The target is an S1 motif domain-containing protein from Bacteroidota: MDLQVGDKVKLIIERETPLGYNVLIEGEIEGLLYRSDVFSEMEEGMEGIGFIKNIREDGKIDVSLRPQGYLNVIDHDANIVLESLRESPDGYLLVTDKSAPETIRAQFNMSKKSYKKALGNLYKEKLINITSDRIELIN

The starting binder is a nanobody, numbered sequentially rather than by an antibody scheme: QLQLVESGGGLVQAGGSMRLSCAASGSISGLEMGWHRQAPGKQRELVAAISNTRTRYDDSVKGRFTISRDNTKNTVYLQMNSLKVEDTAVYYCARQLRQPAPAFFYWGQGTQVTVSS

Here is the predicted structure of the unmutated complex.
Amino acid sequence: MDLQVGDKVKLIIERETPLGYNVLIEGEIEGLLYRSDVFSEMEEGMEGIGFIKNIREDGKIDVSLRPQGYLNVIDHDANIVLESLRESPDGYLLVTDKSAPETIRAQFNMSKKSYKKALGNLYKEKLINITSDRIELIN
Amino acid sequence: QLQLVESGGGLVQAGGSMRLSCAASGSISGLEMGWHRQAPGKQRELVAAISNTRTRYDDSVKGRFTISRDNTKNTVYLQMNSLKVEDTAVYYCARQLRQPAPAFFYWGQGTQVTVSS
Repeated sequence: MDLQVGDKVKLIIERETPLGYNVLIEGEIEGLLYRSDVFSEMEEGMEGIGFIKNIREDGKIDVSLRPQGYLNVIDHDANIVLESLRESPDGYLLVTDKSAPETIRAQFNMSKKSYKKALGNLYKEKLINITSDRIELIN
Repeated sequence: QLQLVESGGGLVQAGGSMRLSCAASGSISGLEMGWHRQAPGKQRELVAAISNTRTRYDDSVKGRFTISRDNTKNTVYLQMNSLKVEDTAVYYCARQLRQPAPAFFYWGQGTQVTVSS
């Protein structure tokens, strides 16, 4: 099996470790998915698609959930907001970057500064629209 | 570790109805859950998904199938009406993680549904 950095591969999530998750690549090869590369907690046995991030000289392989060479970084706070949007019945929320800090804290348990940064990330990555009165998913 | 066990499959005549159940070993509250199916020689495909109160359906089953959940019983259901021969497949319950794309799944063992003409 000839793996190269950037290759799209099937992953099976295995044992969680202090560093992240051991994974099985294409059902055969052991790899590591770092905790910093995961936005939501994963469970052993979950299956999905990932990407070869690095192939070490000793043959050990690091993987990512994002295409390599792609700087699309969705941090923890941004993921919280995105999850809340996806669970909204209508796919939008009435909390914007101009909402009061106490409203933001009540909804997301984060500061207004952190919320504005999270919205900026999601908007830059074309995952949401922001209007005068709401944020909403781009489908 | 969440365990998913499907039940309710079997043989049914075309035009009939069947209800599938998926019992989870722990809380499913707040989780996106789904039903997928795999016909012989085909890839596994989404049938329906549910997150809290929001539902999604594949076009081929819309209006005929209904996904629902009972969080107090940690159970997800798929009510299948007006069944067709092409609905024949192994049906899998899944815990789904769509954050970010692409999705990750934790699968149940599957239950066979066979629709005879």

All the structures and binding outcomes here come from a structure prediction model, and none has been measured.

What does S51R do in the nanobody's CDR2 loop? The starting design is our first template, and it has no reliable placement on the target, so Ser51 has no contacts we can trust. The mutation leaves predicted binding about the same. The placement remains uncertain with arginine, and the template keeps serine.

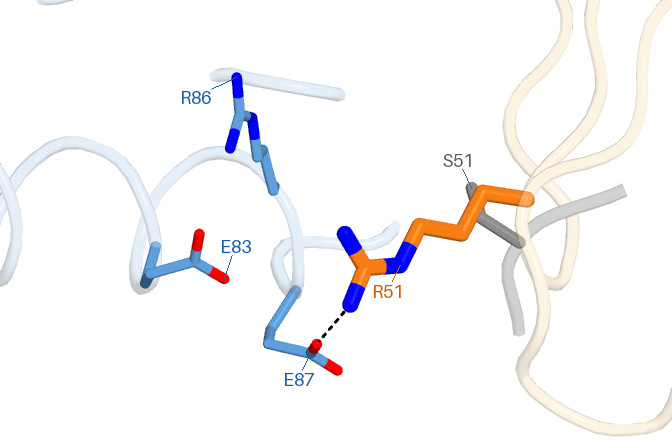
S51R near target Glu83, Arg86 and Glu87, with the old side chain in gray, the new one in orange and target residues in blue. Each close-up shows one of several predicted models, with close polar atoms joined by dashes; a bond that most other predictions lack is treated as absent in the text.

How about reversing a charge in CDR3 with R98E, where the partners of Arg98 are equally unclear? The variant scores level with the template and is set aside. It still has no well-defined way of sitting on the target.

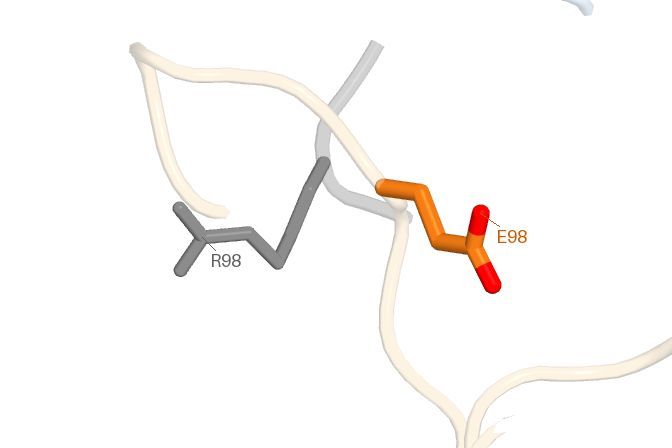
R98E, with the old binder laid onto the new pose and no target residue close enough to draw.

What happens when F105K trades an aromatic CDR3 residue, also without known contacts, for a positive charge? This is predicted to impair binding, so Phe105 stays. Neither structure is dependable enough to show why.

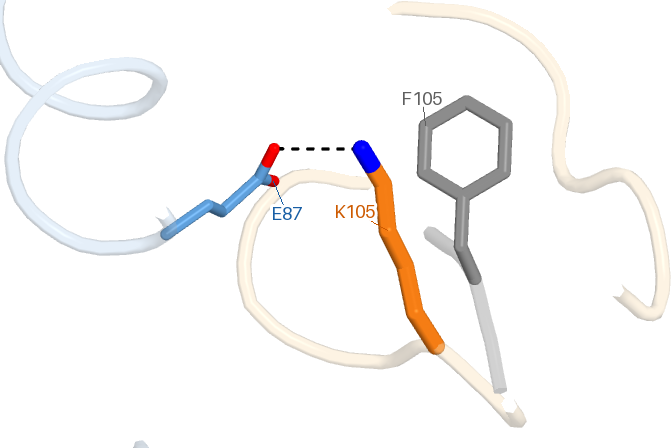
F105K near target Glu87, with the old binder laid onto the new pose.

Does removing the side chain of Ser51 altogether, with S51G, matter? It makes little predicted difference, and the template is unchanged. Glycine, like the much larger arginine, leaves the binding mode unresolved.

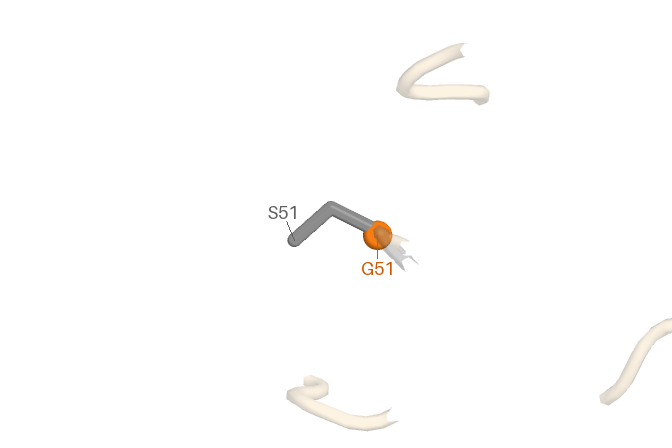
S51G, with the old binder overlaid on the new pose and no target residue in drawing range.

What about F104I, which replaces a CDR3 ring of uncertain contacts with a smaller, branched hydrophobe? The mutation is expected to hurt and is dropped. Hydrophobicity alone may not be enough here, though there is no trustworthy complex to check that against.

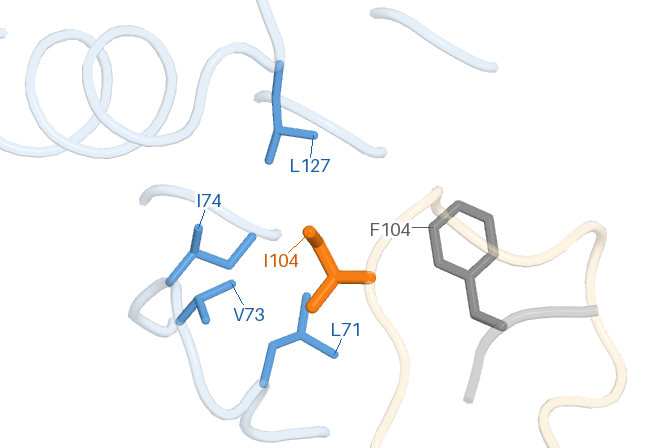
F104I near target Leu71, Val73, Ile74 and Leu127, with the old binder laid onto the new pose.

How does CDR3 respond to P102V, at a proline with no assignable partners? This step is predicted to boost binding greatly, and the variant becomes the template. The nanobody now has a well-defined pose, with Val102 resting against target Ile49 and Leu65. Valine suits those nonpolar side chains, and removing proline's backbone constraint may also let the loop take a shape that fits.

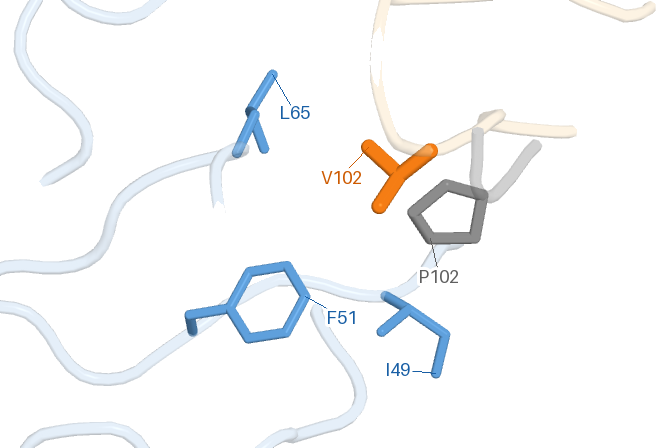
P102V with target Ile49, Phe51 and Leu65.

What comes of Q96I, at a CDR3 glutamine that only grazes target Met46? It scores above the template and is carried forward. Ile96 makes no lasting contact with the target, so the effect is probably indirect, perhaps through loop shape. Nearby, binder Arg98 gains a backbone hydrogen bond to target Ser40 and no longer sits close to the like charge of target Arg86.

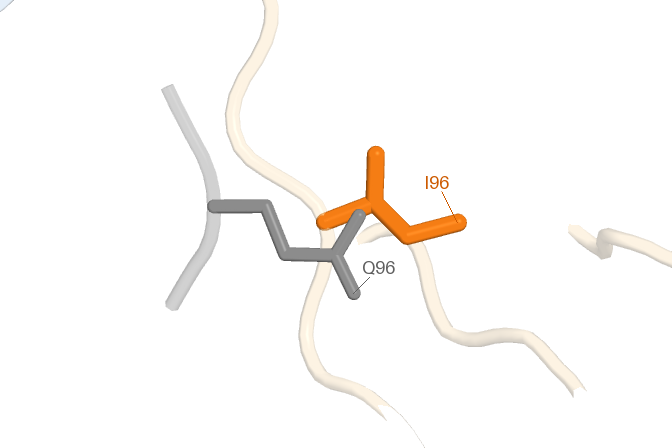
Q96I, with no target residue near enough to draw.

Does an added hydroxyl matter in F105Y, where the backbone of Phe105 hydrogen-bonds to the backbone of target Glu47? Predicted binding holds steady, and phenylalanine stays. Tyrosine keeps that bond, which needs no side-chain atoms, although the link from binder Arg98 to target Ser40 is lost.

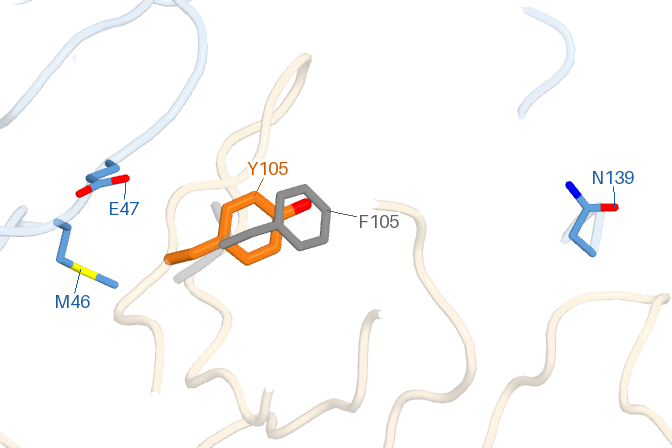
F105Y with target Met46, Glu47 and Asn139.

What if Q99T shortens a polar CDR3 side chain? Gln99 hydrogen-bonds to the target backbone at Phe39 and Ser40 and to the Ser40 side chain, and it lies against Met42 and Leu65. The variant scores about the same as the template and is not adopted.

Thr99 merely brushes target Leu65, while binder Arg98 loses its bond to target Ser40 and binder Val102 parts from Leu65. A new contact between binder Arg95 and target Met46 may compensate, but the contacts don't really explain so little change.

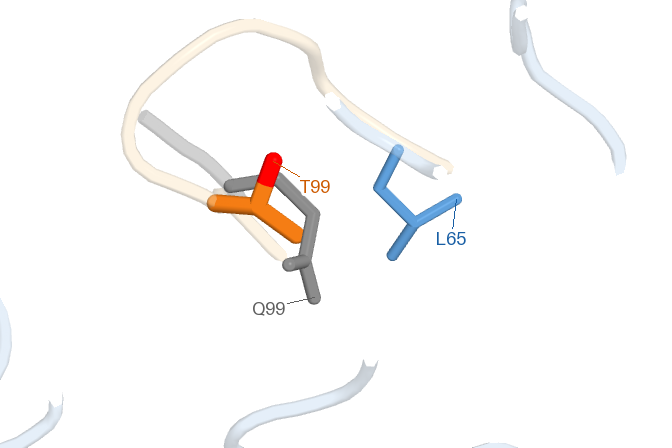
Q99T beside target Leu65, with the old binder laid onto the new pose.

What is the effect of F104R? In the current template, Phe104 nestles among target Leu11, Ile13, Met42, Met46, Glu47, Gly48, Ile49 and Leu65. Arginine is predicted to diminish binding sharply and is rejected. The nanobody can no longer be placed reliably, probably because this largely nonpolar pocket is a costly place to bury a charge.

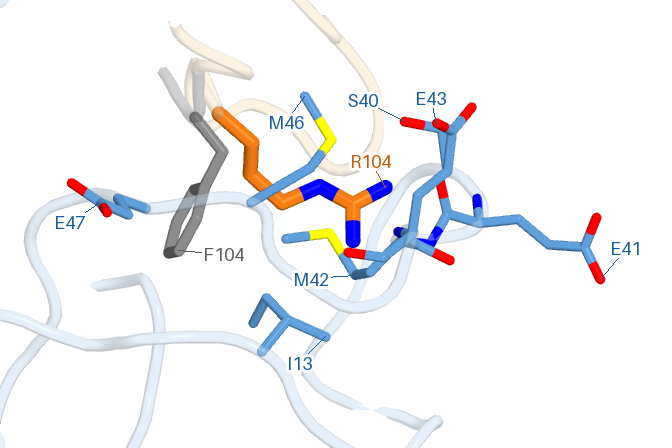
F104R laid onto the earlier pose, with target Ile13, Ser40, Glu41, Met42, Glu43, Met46 and Glu47.

And Q99I, which puts a hydrophobe where Gln99 bonds to target Phe39 and Ser40? It scores far below the template, so glutamine remains. Ile99 leans on target Leu65 but makes none of glutamine's hydrogen bonds. Threonine loses those too, with the same changes elsewhere, so the missing bonds can't be the whole explanation. Perhaps the bulkier, wholly nonpolar isoleucine is harder to accommodate beside the target's polar backbone.

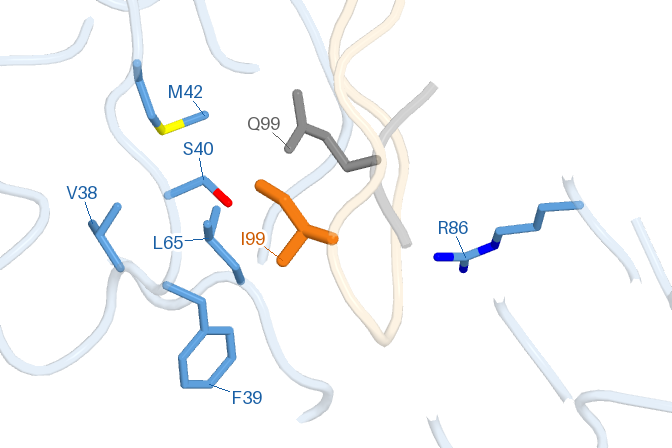
Q99I with target Val38, Phe39, Ser40, Met42, Leu65 and Arg86.

Over in CDR2, what does R54N do to a residue in glancing contact with target Gly91? It is expected neither to help nor to hurt, and Arg54 is retained. Asn54 has no consistent partner on the target, which suggests that little depends on this side chain.

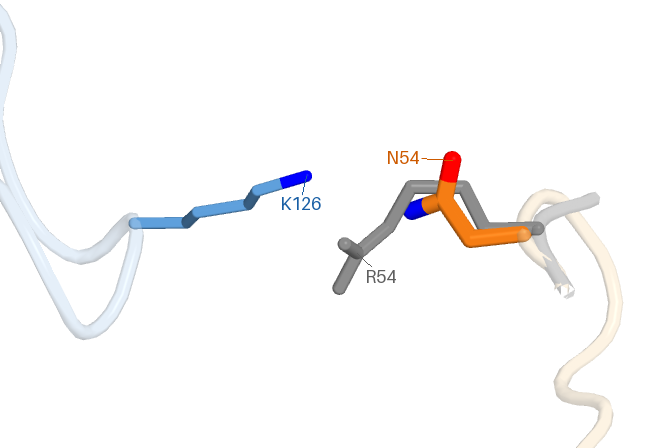
R54N near target Lys126, with the old binder overlaid on the new pose.

How does F104N fare, with a small, neutral amide replacing the ring that sits among target Leu11, Ile13, Ile49 and their neighbors? It is predicted to impair binding severely, and Phe104 stays. The pose becomes uncertain again, this time without any added charge. Together with isoleucine and arginine, the result suggests that the position needs a large, nonpolar ring.

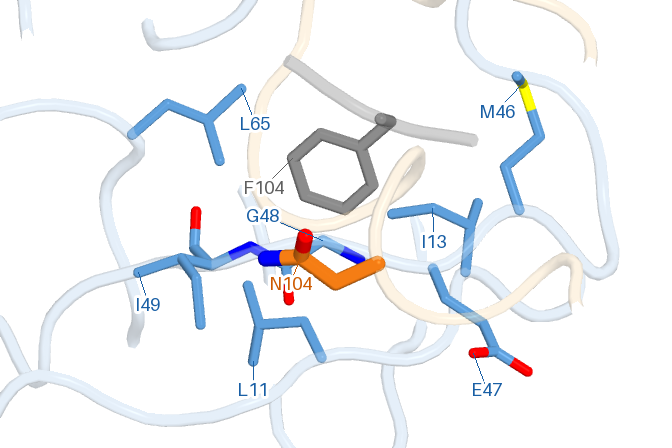
F104N laid onto the earlier pose, with target Leu11, Ile13, Met46, Glu47, Gly48, Ile49 and Leu65.

What changes with Y106H, at a CDR3 tyrosine lying against target Gly45 and Met46? The two designs score alike, so the template stands. His106 preserves both contacts and adds a hydrogen bond to target Glu43, which may gain little over the bonds those groups already make with water.

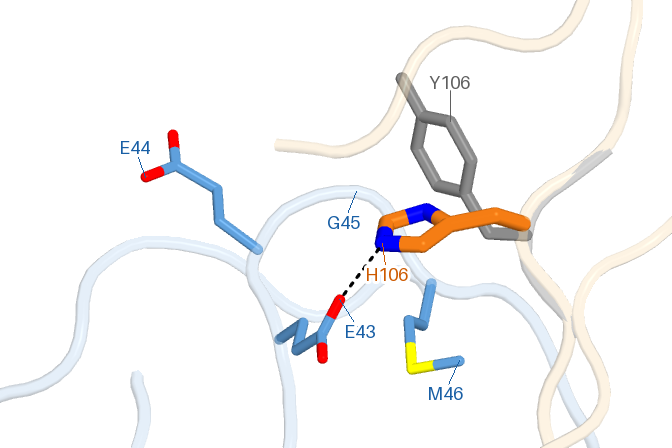
Y106H with target Glu43, Glu44, Gly45 and Met46, the old binder laid onto the new pose.

Does R56Y make a difference in CDR2, where Arg56 just reaches target Leu137? Predicted binding hardly moves, and arginine is kept. Tyr56 finds no stable contact, as might be expected at the edge of an interface. Elsewhere, binder Trp107 settles against target Glu47 while binder Tyr106 leaves target Gly45, possibly an even trade.

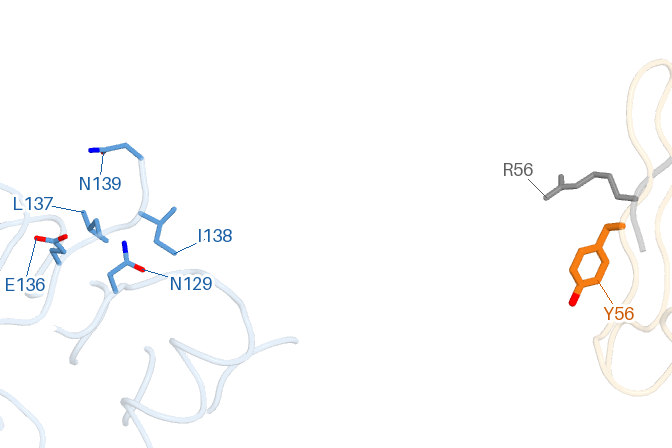
R56Y near target Asn129, Glu136, Leu137, Ile138 and Asn139.

What about R95K, which swaps one positive residue for another in a CDR3 salt bridge with target Glu43? It scores on a par with the template and is not carried forward. Lys95 keeps the bridge, so the charge probably matters more than the group that carries it. Binder Trp107 again meets target Glu47, and the bond from binder Arg98 to target Ser40 drops out.

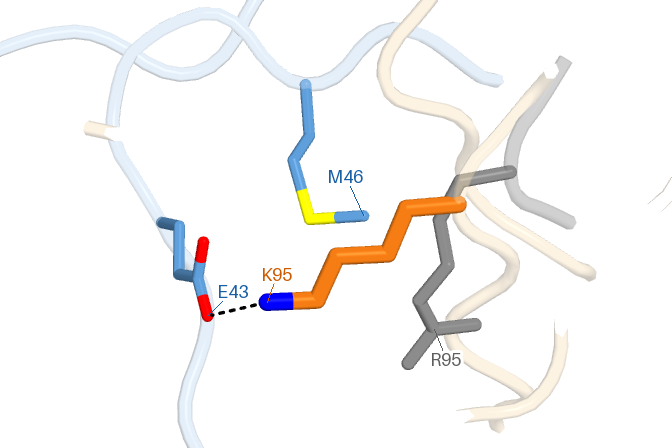
R95K with target Glu43 and Met46.

What happens when Y106R puts a long, positive side chain in place of the ring touching target Gly45 and Met46? This step is predicted to improve binding, and Arg106 joins the template. It forms a salt bridge with target Glu43, hydrogen-bonds to the backbone of Glu44 and stays against Met46.

Arginine's reach and full charge probably suit this acidic loop better than tyrosine or a mostly neutral histidine. The gain comes even though binder Arg98 loses its bond to target Ser40, so that bond appears dispensable.

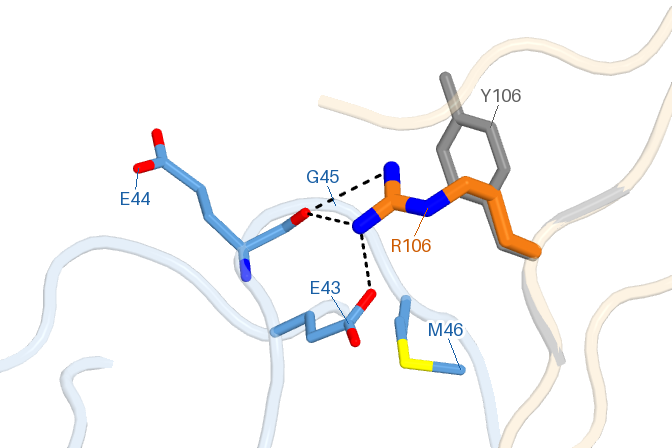
Y106R with target Glu43, Glu44, Gly45 and Met46, the old binder overlaid on the new pose.

How does F105K behave in this template, where Phe105 pairs backbone to backbone with target Glu47? It is expected to hurt, as it is in the starting design, and is left out. Lys105 keeps the backbone bond, but the pose shifts and binder Trp107 gains a hydrogen bond to Glu47. Since tyrosine is tolerated, an aromatic ring may help hold CDR3 in shape, though the contacts alone don't establish that.

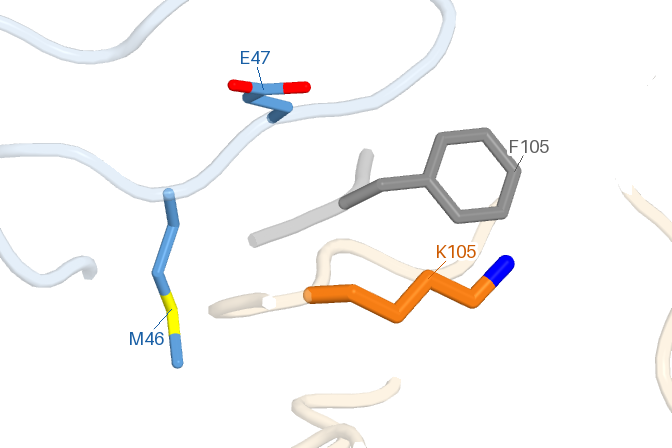
F105K with target Met46 and Glu47.

The best design of the series carries Q96I, P102V and Y106R, has a confidently modelled interface and scores far above the start: QLQLVESGGGLVQAGGSMRLSCAASGSISGLEMGWHRQAPGKQRELVAAISNTRTRYDDSVKGRFTISRDNTKNTVYLQMNSLKVEDTAVYYCARILRQPAVAFFRWGQGTQVTVSS

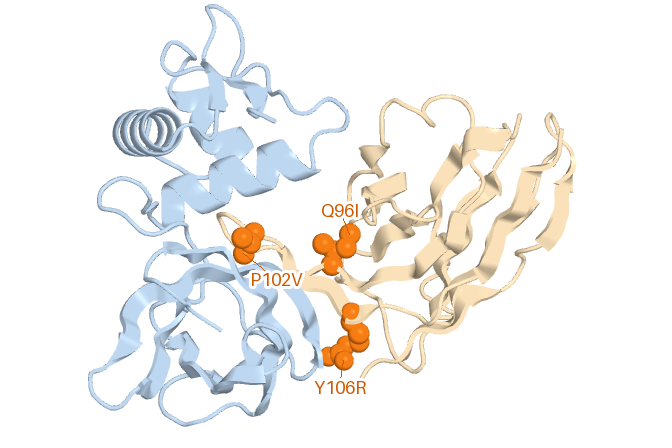
The final complex, with the target in pale blue, the binder in pale orange and the side chains that differ from the start as orange spheres.

For this target, the predictions favor a CDR3 that covers a hydrophobic patch and brings positive charge to the acidic loop beside it. Binder Phe104 is the apparent anchor, filling the pocket lined by target Leu11, Ile13, Met42, Met46, Ile49 and Leu65. A small hydrophobe suits binder position 102, where valine ends up against target Phe51 and Leu65. Target Glu43 pairs with arginine or lysine at binder position 95 and with arginine at 106.

Around that core, the predictions favor phenylalanine or tyrosine at binder position 105, whose backbone pairs with target Glu47, and isoleucine at 96, which seems to act indirectly. Glutamine at 99 bonds to the target backbone at Phe39 and Ser40, though threonine does about as well. The CDR2 mutations tried make little difference. The choices predicted to be worth avoiding are proline at 102, isoleucine at 99, lysine at 105 and loss of the ring at 104, especially to a polar or charged side chain.